# How a minibinder meets parkin coregulated gene protein

Our starting design, a 67-residue minibinder, lays its first and third helices against parkin coregulated gene protein isoform X3 from Percomorphaceae, or possibly one domain of it.

Target: MLKRKTTTELKAEAFTVRAGMKNAVVDIERIDYHHYLPLFFEGLRETTHPYETLACQGVYDMLDHGGPKILPVIPLLVQPIREALNTRNHRVMCNMLKVLQRLVTSADGVGEALVPYYRNILPMFNIFKDKKSLDSESGDDVADLVKETLTVMEQHGGQNAFMHIKYMIPTYQSCTRN

Starting design: MKYSEEVVRALATMVAAYKYGVDPEDVSEEDLEEAIEEVLEHEGNPIPILELMLEVGDAFFEMRRRR

Helix 1 covers target P50, T53 and L54, while helix 3 sets L54 and F61 against a hydrophobic patch around target F40. Nothing here is measured: every structure and every effect on binding is a model's prediction.

Each design is built on, and compared with, the best so far, called the template. Residues are the binder's unless marked as the target's.

## The middle of helix 3

Loop residue D26 grazes target R4, and L52 rests on target M21. Would a design with D26Q and L52P bind more weakly than the template, or more strongly?

Prediction: Much more weakly. Q26 has no lasting contact, P52 meets target F15, and the binder shifts. Proline lacks a backbone amide hydrogen and probably disrupts the helix, though its effect is not isolated.

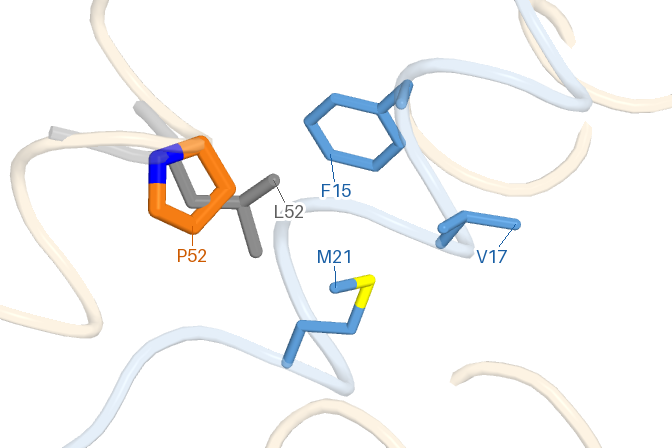
L52P, with the old side chain gray, the new one orange, and target F15, V17 and M21 blue. In every panel, a dashed line is a polar contact in that particular model; a bond that most other predictions lack is treated as absent in the text.

E6 hydrogen-bonds to target T53, while L54 nestles among target I31, Y36, F40 and M62. Is binding worse or better with E6V and L54F?

Prediction: Worse. V6 loses the hydrogen bond, and F54 keeps the same neighbors as the binder moves. The missing bond, the bulkier ring, or both may be responsible.

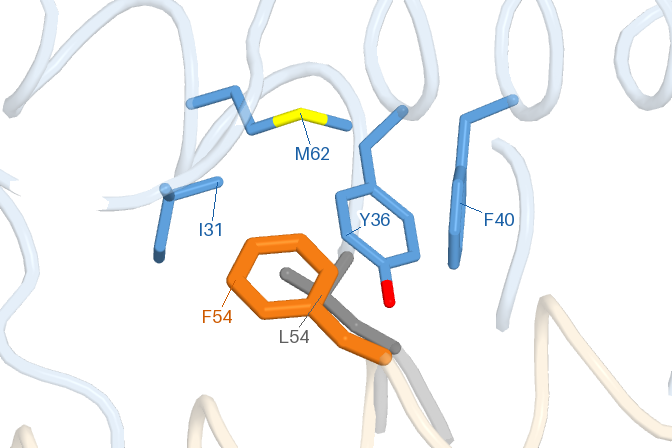
L54F among target I31, Y36, F40 and M62.

Loop residue N45 has no regular target partner, and E51 lies against target V26. Do N45D and E51L leave affinity intact?

Prediction: No, affinity increases, and both swaps enter the template. D45 stays free, L51 reaches target F15 and I31, and I47 gains target I28. Leucine plausibly suits this oily surface better than a charged glutamate.

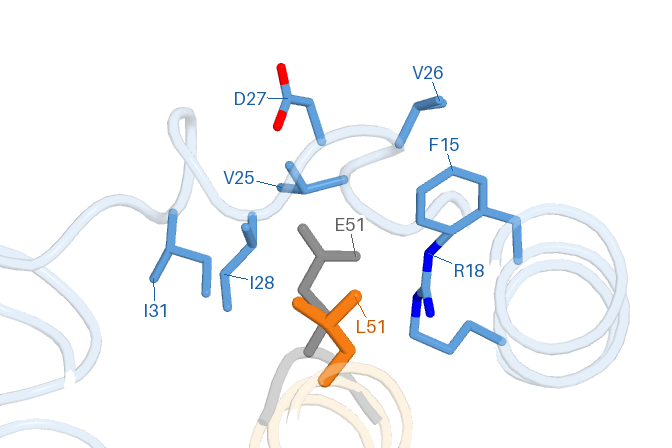
E51L near target F15, V26, I28 and I31.

P46 begins helix 3, brushing target H65, and G57 skims target L39 and F40. What happens to binding with P46K and G57A?

Prediction: It deteriorates. K46 finds no partner. A57 meets target F40, but the binder shifts, parting L51 from target I31 and L54 from target M62. Even a methyl group may crowd this spot, or proline may help start the helix.

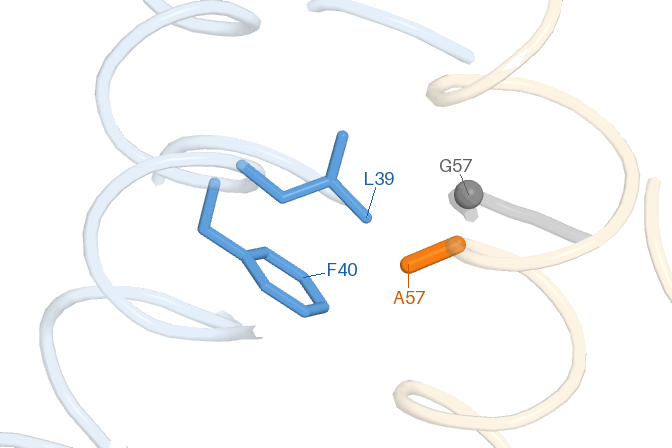
G57A beside target L39 and F40.

L51 touches target F15 and I31, while R64 lies on target Y51 and forms a salt bridge with target E46. Is L51R with R64H a neutral change?

Prediction: No, it is highly detrimental. R51 settles on target V26 instead. H64 keeps target Y51 but trades the salt bridge for a hydrogen bond. Both hydrophobic packing and charge pairing probably suffer.

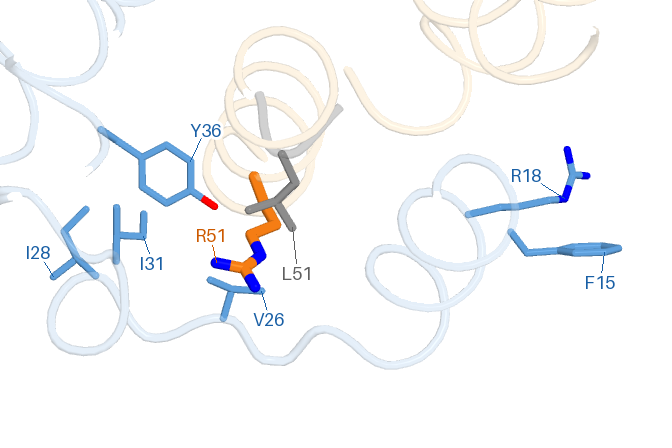
L51R near target F15, V26 and I31.

L50 leans on target D61, whereas L52 now has no lasting contact. Which label fits L50T with L52E: beneficial, detrimental or neutral?

Prediction: Strongly detrimental. Neither new residue engages the target, and the repositioned binder loses the contacts of I47 and L51 with target I28 and I31. Threonine, shorter and less suited to helices, may undermine this stretch.

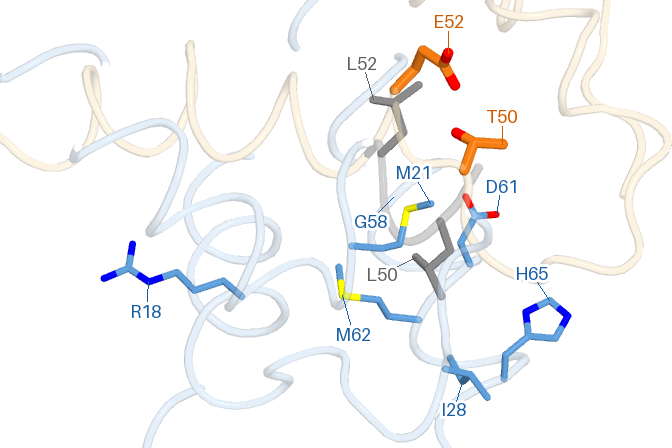
L50T and L52E with target M21, D61 and H65.

L51 and L54 share target I31, with L54 also reaching target Y36, F40 and M62. Would L51Y and L54W weaken binding, or strengthen it?

Prediction: They weaken it greatly. The binder shifts, Y51 merely brushes target R18, and W54 retains only target Y36 and M62. The rings are probably too large to fit as the leucines do.

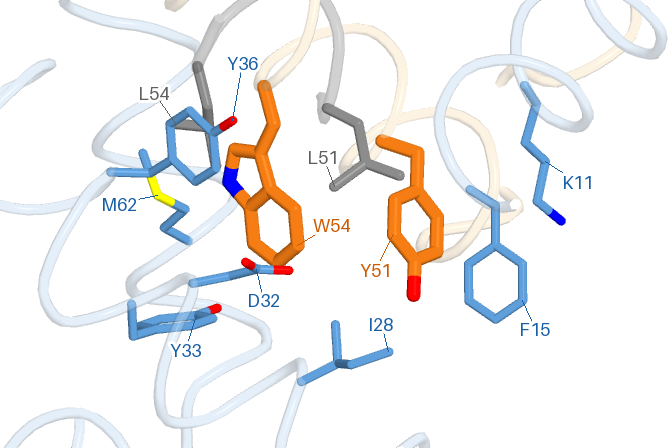
L54W and L51Y near target F15, Y36 and M62.

Y18, in helix 1, has no steady partner in this template, while L51 covers target F15 and I31. Is binding worse or better with Y18K and L51E?

Prediction: Worse. K18 stays unengaged, E51 returns to target V26, and I47 loses target I28. This reversal supports a preference for leucine at 51, although Y18K could contribute.

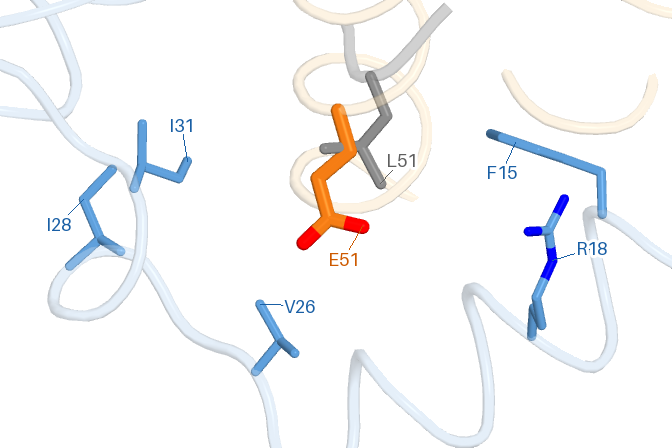
L51E near target F15, V26, I28 and I31.

## Around target Y51 and the end of helix 3

Loop residue P24 sits on target P50 and Y51, E38 in helix 2 is outside the interface, and M53 touches target L54 and Q57. Do P24N, E38I and M53K leave affinity intact?

Prediction: No, it drops sharply. N24 and I38 make no lasting contact. K53 gains a hydrogen bond to target Q57 and a salt bridge to target D61, but the binder moves and Y3 and E6 lose their hydrogen bonds. The new polar links apparently cannot repay the losses.

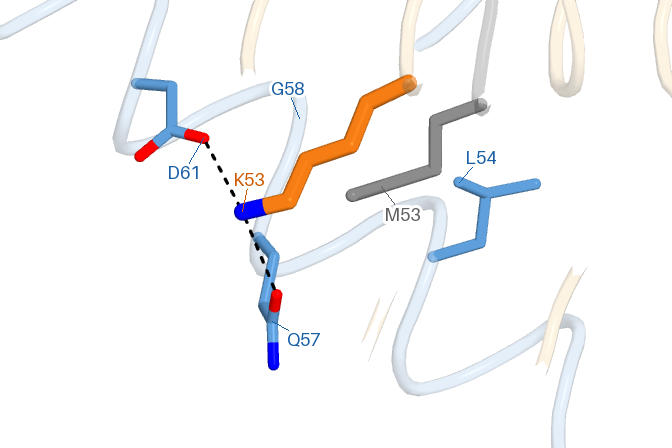
M53K beside target L54, Q57 and D61.

F61 nests among target L39, F40, G43, Y51, L54 and A55. V56 and E62 lightly touch target L54 and L39, respectively. What happens to binding with V56P, F61T and E62V?

Prediction: It deteriorates severely. All three positions disengage as the binder shifts. Losing the ring and putting proline inside a helix are both likely causes.

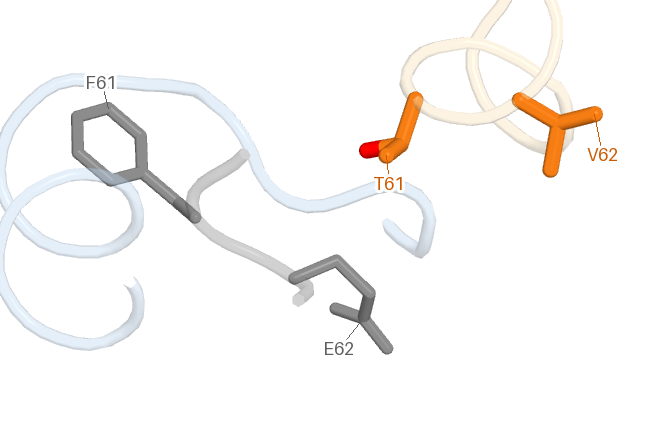
F61T and E62V, with the old binder overlaid on the new pose and no target residue near enough to draw.

E55 grazes target R18, D58 hydrogen-bonds to target H35, and R64 pairs with target E46. Are E55M, D58N and R64I together neutral?

Prediction: No, they are very detrimental. With the binder displaced, M55 meets target V17, G20 and M21, while I64 touches target G43 and E46 and forms a backbone hydrogen bond with target R45. But N58 detaches and the salt bridge disappears, which may outweigh those gains.

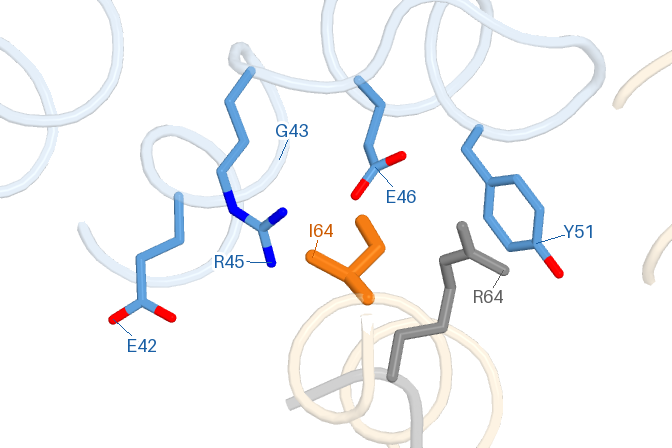
R64I near target G43, R45 and E46, with the old binder overlaid on the new pose.

R9 and E62 only skim target H49 and L39, respectively, while D58 contacts target H35 and Y36. Is the combination of R9E, D58E and E62L beneficial, detrimental or neutral?

Prediction: Roughly neutral, so the template stays. E9 remains peripheral, the longer E58 hydrogen-bonds to target H35 and Y36, and both E58 and L62 rest on target L39. The contacts do not explain why no gain follows.

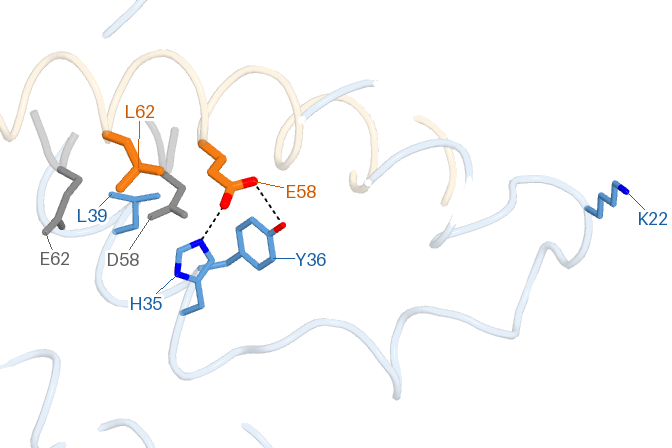
D58E and E62L beside target H35, Y36 and L39.

## The flanks of the interface

Return to the unengaged Y18 and to L51, lying on target F15 and I31. Would a design with Y18K and L51N bind more weakly, or more strongly?

Prediction: More weakly. Neither new residue holds a contact, and the binder shifts. Asparagine is uncharged, so the trouble at 51 may be lost hydrophobic packing rather than charge alone, though Y18K again clouds the comparison.

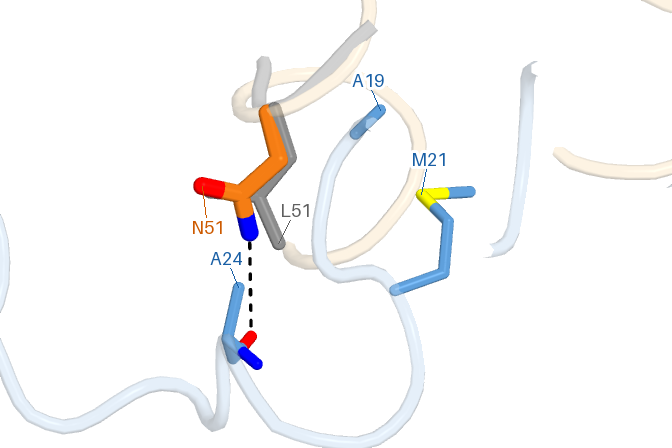
L51N near target A19, M21 and A24, with the old binder overlaid on the new pose.

P46 just reaches target H65, while P48 and L52 lack regular partners. Is binding worse or better with P46E, P48V and L52M?

Prediction: Better, and all three swaps join the template. The binder resettles, with its E46 hydrogen-bonded to target H65, V48 against target M21, and M52 free. The new contacts may help, as may removing prolines from the helix.

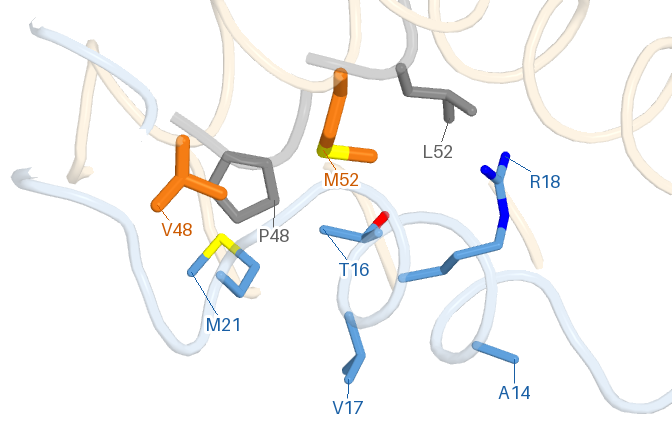
L52M and P48V near target V17, R18 and M21.

V7 lies against target T53 and Q57, E38 is off the interface, and R64 bridges to target E46. Do V7H, E38M and R64W leave affinity intact?

Prediction: No, it falls steeply. H7 adds a hydrogen bond to target Q57, and M38 stays free. W64 contacts target G43, Y51 and A55, while F61 loses target G43 as the binder shifts. Tryptophan forfeits the salt bridge and may compete with F61 for space.

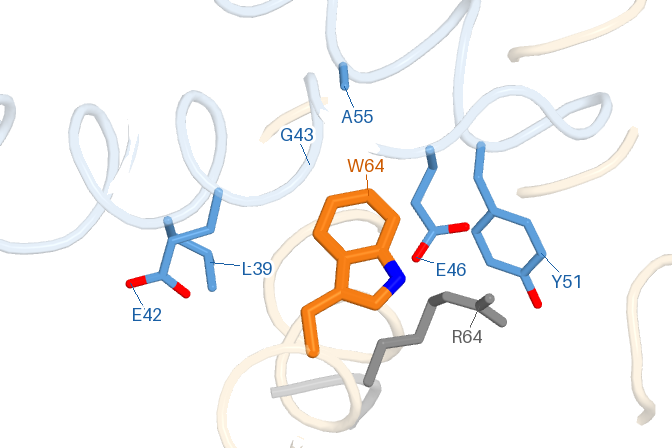
R64W among target G43, E46, Y51 and A55.

## The whole interface

The best design carries N45D, P46E, P48V, E51L and L52M. It is predicted to bind far better than the start, with a confidently modelled interface.

Final design: MKYSEEVVRALATMVAAYKYGVDPEDVSEEDLEEAIEEVLEHEGDEIVILLMMLEVGDAFFEMRRRR

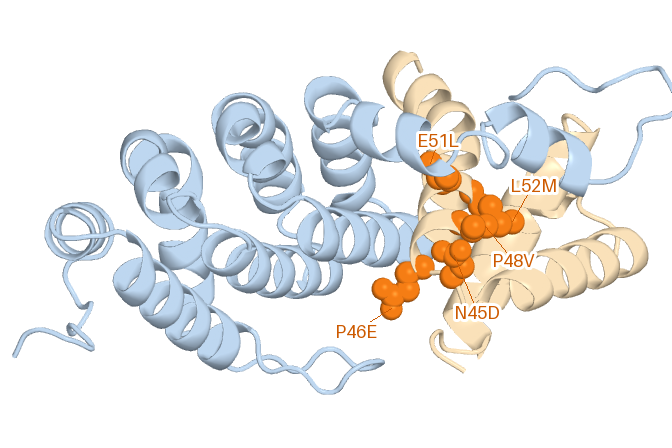
The final complex, with the target pale blue, the binder pale orange, and side chains changed from the start as orange spheres.

What does this target want? The predictions favor a hydrophobic face on helix 3: leucines at 51 and 54 around target I31, and phenylalanine at 61 against target F40 and Y51. A10, L11, M14 and P24 cover the neighboring patch of target P50, Y51 and L54, and V48 meets target M21.

Around that core, they favor hydrogen bonds from Y3, E6, E46 and an acidic residue at 58 to target D61, T53, H65 and H35, respectively. Arginines at 64 and 65 pair with target E46 and E42.

Because the swaps come in groups, individual preferences remain inferences. Still, the predictions argue against prolines in the middle of helix 3, polar residues at 51, aromatic rings at 51 or 54, shrinking F61, and giving up the positive charge at 64.